Scientist: How does a minibinder grip a surface that mixes polar strands and loop backbone with a few hydrophobic side chains? Our target is a DUF1573 domain-containing protein from Rikenellaceae.

The target sequence is: MMKFEQTSSDFGEVAQGEKVVLFYTFENAGGSDLVIYEAIPSCGCTSPKFDESPVKPGEKRTVEVTFDSDGWSGKQQKSITFKTNGVPDYTTILLSGTVN

The starting binder is: GEPYIVKAKVKIEGKSYEIERELFNKPGSSKYLELDEYDFLEINFIREGDIVKAEITLLYNNKLQMVKVELKIGEKHSIKLDGVKELEIEYVQ

Predicted structure:
Amino acid sequence: MMKFEQTSSDFGEVAQGEKVVLFYTFENAGGSDLVIYEAIPSCGCTSPKFDESPVKPGEKRTVEVTFDSDGWSGKQQKSITFKTNGVPDYTTILLSGTVN
Amino acid sequence: GEPYIVKAKVKIEGKSYEIERELFNKPGSSKYLELDEYDFLEINFIREGDIVKAEITLLYNNKLQMVKVELKIGEKHSIKLDGVKELEIEYVQ
Repeated sequence: MMKFEQTSSDFGEVAQGEKVVLFYTFENAGGSDLVIYEAIPSCGCTSPKFDESPVKPGEKRTVEVTFDSDGWSGKQQKSITFKTNGVPDYTTILLSGTVN
Repeated sequence: GEPYIVKAKVKIEGKSYEIERELFNKPGSSKYLELDEYDFLEINFIREGDIVKAEITLLYNNKLQMVKVELKIGEKHSIKLDGVKELEIEYVQ
């Protein structure tokens, strides 16, 4: 089971063209290795980076998410969905904020 | 230029949602609706010239669905997704 300490993060307000970097920590809360098959951003403006090797039970890891605000304005709410071998199959994190 | 106005109506599990966004000369804004602990609907509105692209992501009952539609001014599209009673997107101006 892929369990995030926080599933959402608010970057506040940024000027257009700024790149936002956010960190999300998760744990394998299950009893067997967690395999992450895909990380599916809702748009190409967000990029997750993380160690993609199997995660042992009880192990914690960090996902680094970069949002490129160039070409966006106003309210933003972006998701990244991970497809895993866990239950449930999908786990989602959210970033939100405003681009001025 | 004047802002582009996009609207969406969503009915799912007997609940109704209305979304409105203004898009200026910069192309995109988005809305995320939390439907349940794990389920969500997200719409990204992206302006490309005279067209608005709506990129829709739905996670519902352990099924991820992703659909893209393009709208011109005055167009209204009804979109079929599993588990959604009504999803209608309109590009007003």

Colleague: It has to cover hydrophobic patches while giving buried polar groups new partners in place of water. All the structures and effects we discuss are model predictions, plausible but unverified by experiment.

Scientist: Is the effect of P27→G/G28→N/I73→K on affinity positive, negative, or null?

Colleague: Strongly positive, by prediction, and this becomes the working design. Binder G28 made backbone hydrogen bonds to target S73 and Q76. N28 keeps the S73 bond, adds bonds to the G71 backbone and rests against G71 and W72. Binder G27 touches the target less than proline did, and binder K73 makes no lasting contact. The loop probably fits better, though the three mutations share the credit.

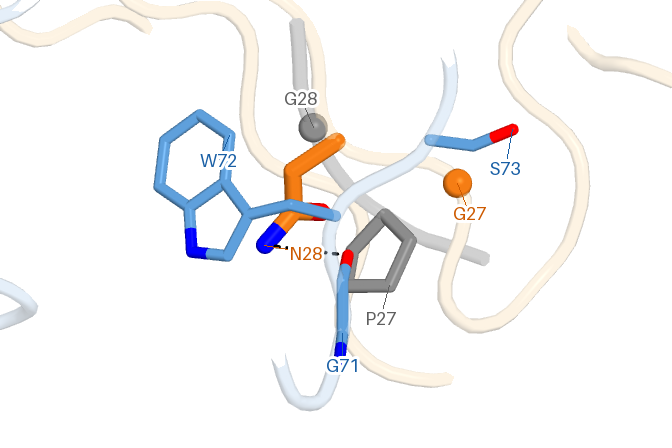
G28→N and P27→G beside target G71, W72 and S73, with old side chains gray, new ones orange and target residues blue. In every panel, a dashed line is a polar contact in that particular model; the text counts only contacts that most of the models share.

Scientist: Imagine the working design with only S30→K. How would its affinity compare?

Colleague: Much lower, the model predicts. Binder S30 hydrogen-bonds to the backbone of target Q77, while the mutant has no reliable pose. A long, charged side chain may be hard to accommodate there.

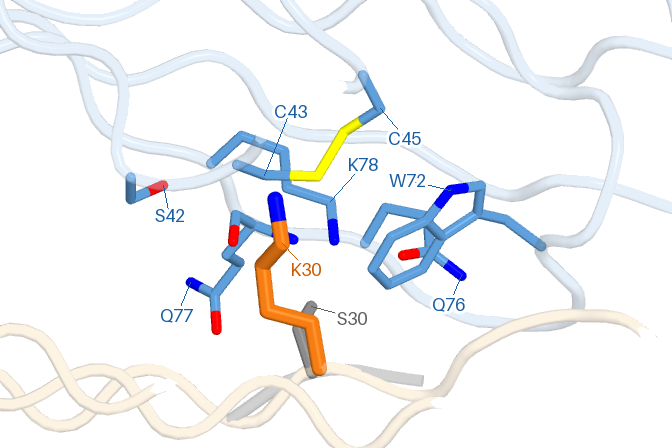
S30→K laid onto the earlier pose, near target W72, Q76, Q77 and K78.

Scientist: Would G27→P/N28→G/V92→P bind less well than the working design?

Colleague: Yes, far less well in the prediction. The original loop sequence returns, keeping backbone bonds to target G71 and S73 but losing asparagine's packing and extra bond to G71. Binder position 92 stays off the interface, though proline could disturb its strand.

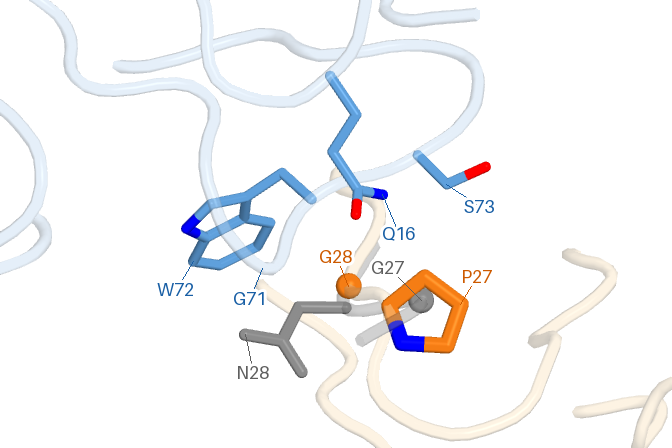
N28→G and G27→P with target Q16, G71, W72 and S73.

Scientist: What effect does G27→Q/S30→D/Y32→L have?

Colleague: A large negative one is predicted. Binder Q27 gains a hydrogen bond to target W72, and L32 covers Q77 and L94 as tyrosine did. But D30 loses the Q77 backbone bond, and binder N28 loses its bonds to G71. Those losses may outweigh the gain.

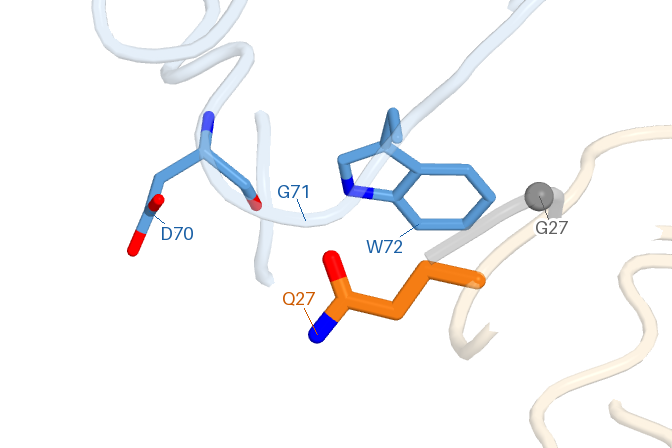
G27→Q near target D70, G71 and W72, with the old binder laid onto the new pose.

Scientist: How would a version carrying E42→I/N62→L/K63→N compare?

Colleague: Its predicted affinity is much lower, with no dependable pose. Binder E42 hydrogen-bonds to target S42 and S79, and binder N62 to target D89; position 63 has no stable contact. Isoleucine and leucine side chains cannot make those bonds, a plausible cause that I can't assign to either alone.

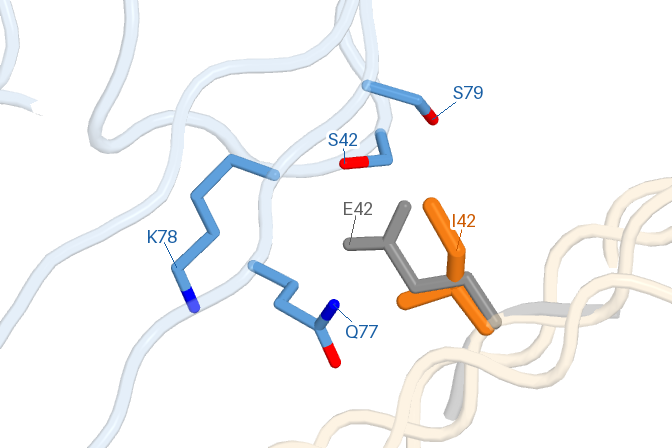
E42→I laid onto the earlier pose, by target S42, Q77, K78 and S79.

Scientist: Would F40→K weaken binding?

Colleague: Yes, greatly, by prediction. Binder F40 lies against target S79 and T92, whereas lysine only grazes T92. A flat ring probably covers these small side chains better than a flexible, charged chain.

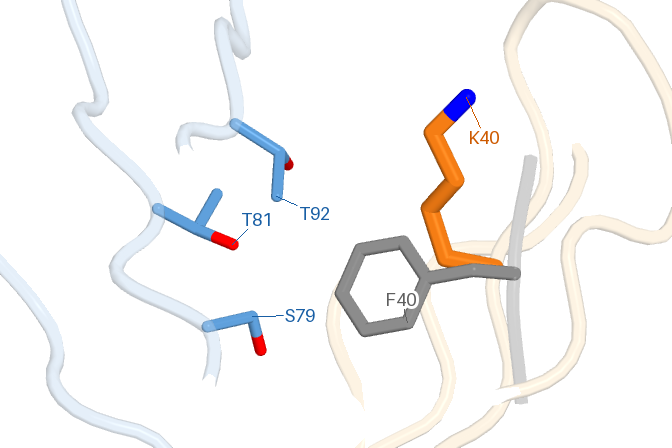
F40→K opposite target S79, T81 and T92.

Scientist: Is N28→Q positive, negative, or null?

Colleague: Strongly negative in the model. The bonds from binder position 28 to target G71 and S73 vanish, and glutamine merely brushes G74 and K75. Binder N44 also leaves target W72. The amide is the same, so the extra methylene seems to spoil the fit.

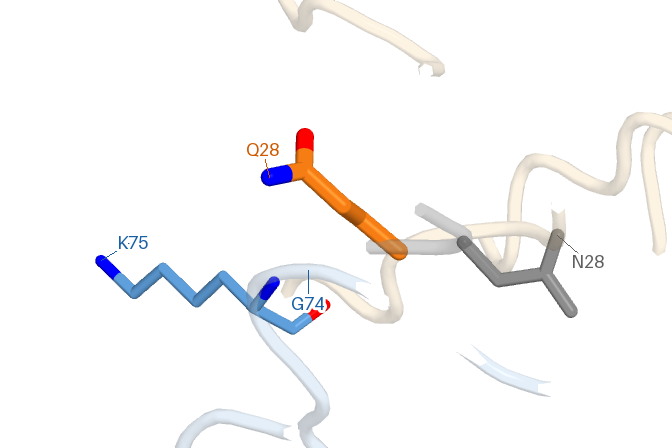
N28→Q near target G74 and K75, with the old binder laid onto the new pose.

Scientist: Suppose the only differences are S29→E/Y32→F/L64→K. Where does affinity land?

Colleague: Much lower, as computed, and the pose is uncertain. In the working design, binder S29 skims target W72, Y32 covers Q77 and L94, and L64 sits against I40 and Y90. A charge on that last hydrophobic patch could be costly, but the three effects are entangled.

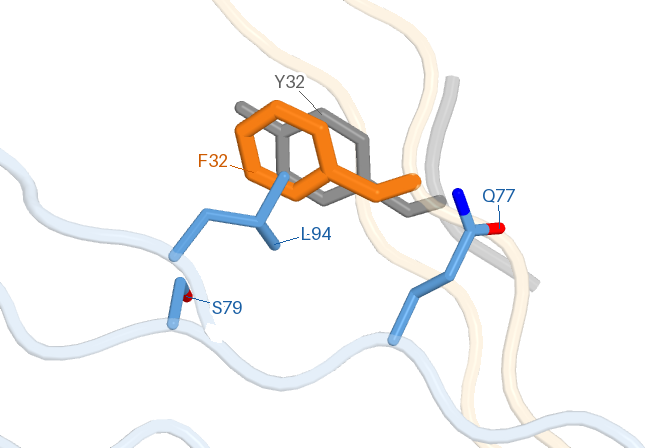
Y32→F with target Q77, S79 and L94.

Scientist: Would L59→K bind less well?

Colleague: No, it is expected to bind about as well, and the working design keeps leucine. Either binder residue leans on target Y90. Lysine's methylenes can presumably stand in for leucine while its charge stays in water.

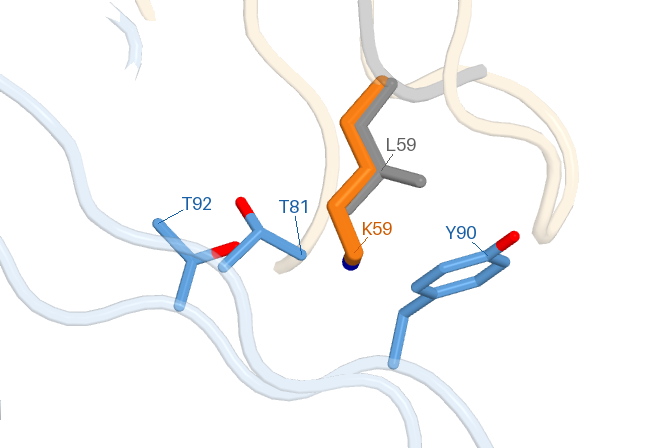
L59→K near target T81, Y90 and T92.

Scientist: Which way does Y32→E move affinity?

Colleague: Sharply down, in the prediction. Glutamate hydrogen-bonds to target Q77 but gives up the contact binder Y32 had with target L94. The new bond apparently cannot repay the lost hydrophobic cover.

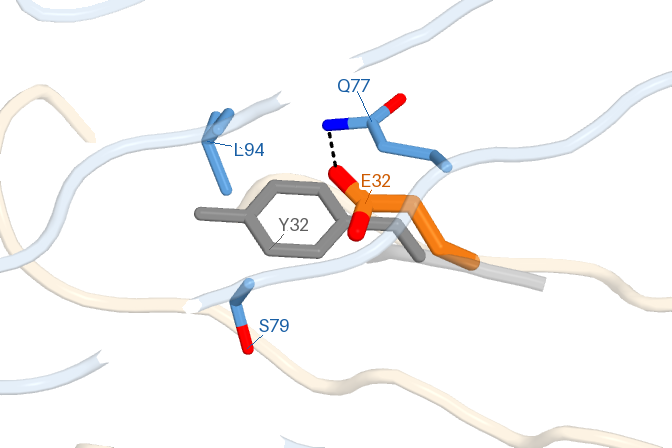
Y32→E facing target Q77, S79 and L94.

Scientist: Picture the working design with just N28→A. How does it compare?

Colleague: Predicted affinity is lower, though the drop is more moderate. Binder A28 keeps the backbone bonds to target G71 and S73 and still touches W72, but loses the additional G71 bond and packing. That suggests asparagine's side chain contributes beyond what the backbone provides.

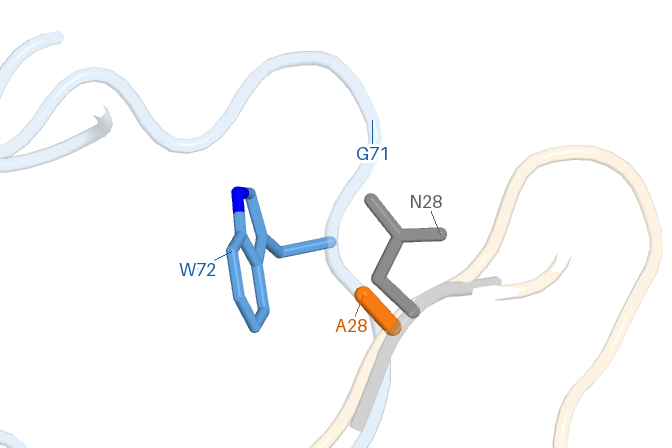
N28→A beside target G71 and W72.

Scientist: Would N28→L/K63→I/L64→W be a weaker binder?

Colleague: Yes, a far weaker one by prediction, with no trustworthy pose. Leucine removes the binder amide beside target G71, and tryptophan adds bulk where binder L64 meets target I40 and Y90. Position 63 had no lasting contact to lose. The contacts cannot say which mutation matters most.

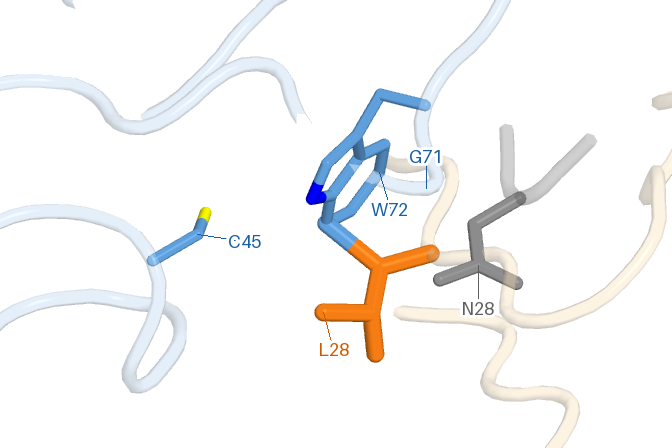
N28→L with target C45, G71 and W72.

Scientist: And the effect of N28→F alone?

Colleague: Strongly negative, the model says. Binder F28 still packs against target G71 and W72 and keeps the S73 backbone bond, but both G71 bonds go. Packing alone seems insufficient here.

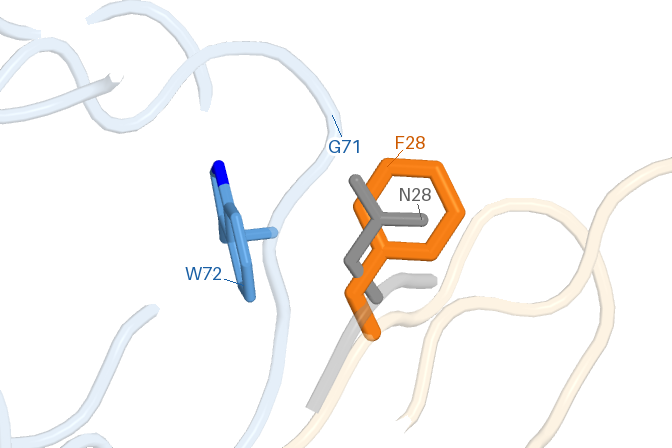
N28→F next to target G71 and W72.

Scientist: Imagine K26→Q/N28→A/M66→W. Is affinity higher, lower, or comparable?

Colleague: Much lower, as modelled. Binder Q26 loses the backbone bond to target Q16, A28 no longer bonds to G71, and W66 hardly reaches target I40, which methionine packed against. Alanine alone costs less, so the other mutations probably add to the damage.

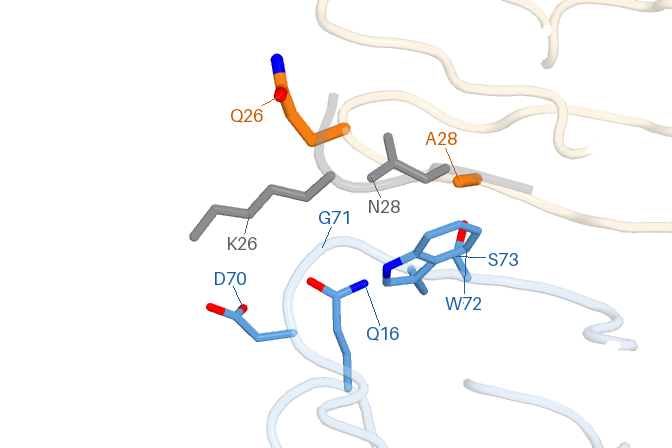
N28→A and K26→Q near target Q16, D70, G71, W72 and S73.

Scientist: Would K26→I bind less well?

Colleague: Yes, much less well, by prediction. Binder I26 touches target Q16 but lacks the backbone hydrogen bond K26 made to it. Since that bond uses the main chain, the side chain may act indirectly, by influencing the loop's shape.

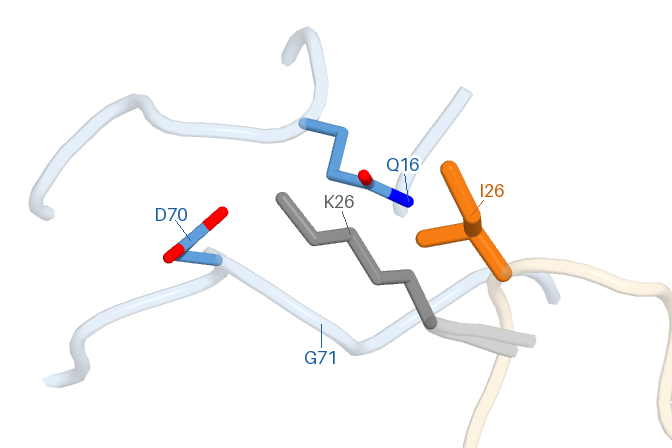
K26→I by target Q16, D70 and G71.

Scientist: Is the effect of S30→N positive, negative, or null?

Colleague: Strongly positive in the prediction, so it joins the working design. Binder N30 keeps serine's hydrogen bond to the target Q77 backbone and adds packing against Q76. A compact, neutral amide seems to fill the space while still donating a bond, a balance that lysine and aspartate would not offer.

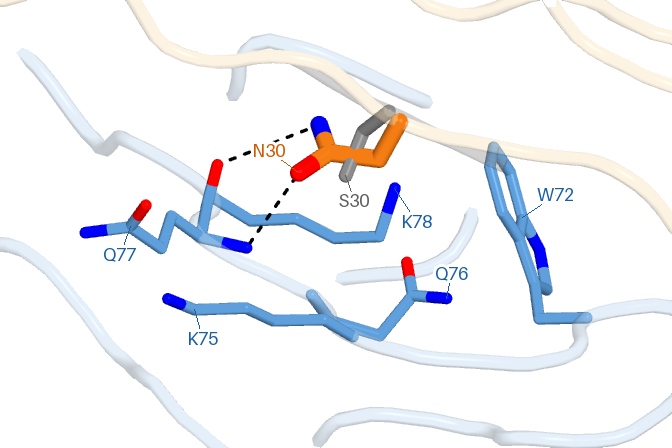
S30→N among target W72, K75, Q76, Q77 and K78.

Scientist: How would this working design compare if it also had N62→Y?

Colleague: Its computed affinity is much lower, and no convincing pose emerges. Binder N62 both touches and hydrogen-bonds to target D89. Tyrosine can donate a bond too, but its hydroxyl probably reaches too far.

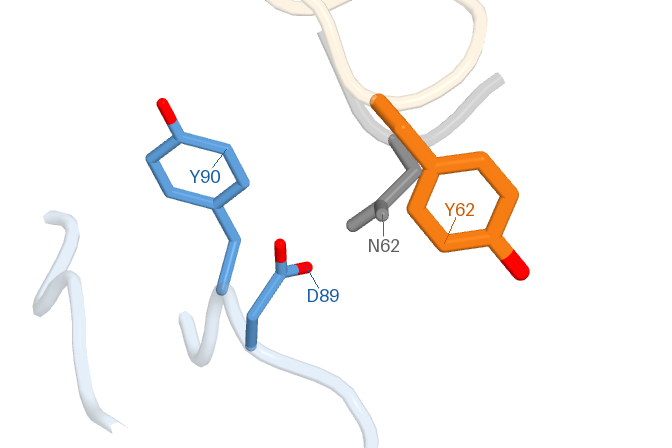
N62→Y beside target D89 and Y90.

Scientist: Which design comes out best, then?

Colleague: The one carrying P27→G/G28→N/S30→N/I73→K. It is predicted to bind far better than the start, with a confidently modelled interface.

Its sequence is: GEPYIVKAKVKIEGKSYEIERELFNKGNSNKYLELDEYDFLEINFIREGDIVKAEITLLYNNKLQMVKVELKKGEKHSIKLDGVKELEIEYVQ

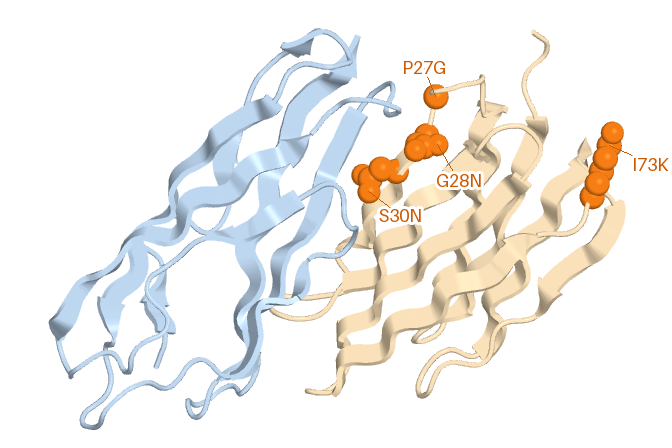
The final complex, with the target pale blue, the binder pale orange and side chains that differ from the start as orange spheres.

Scientist: What does this target want from a binder?

Colleague: The predictions favor short, neutral amides at three binder positions: N28 against the target's G71–S73 loop, N30 against Q76 and Q77, and N62 against D89. They also favor keeping binder K26, whose backbone bonds to target Q16.

Along the binder's strands, they favor aromatic cover, with Y32 over target Q77 and L94, and F40 over target S79 and T92. Binder E42 and N44 supply polar partners for target S42, S79 and K78, while binder L64 and M66 meet the hydrophobic patch around target I40 and Y90, though none of these four is tested alone. Binder position 59 accepts leucine or lysine.

The predictions disfavor longer or bulkier replacements for the three asparagines, trimming N28 to alanine, and charges in place of the two aromatic rings. A new contact is not enough if it displaces one that already fits.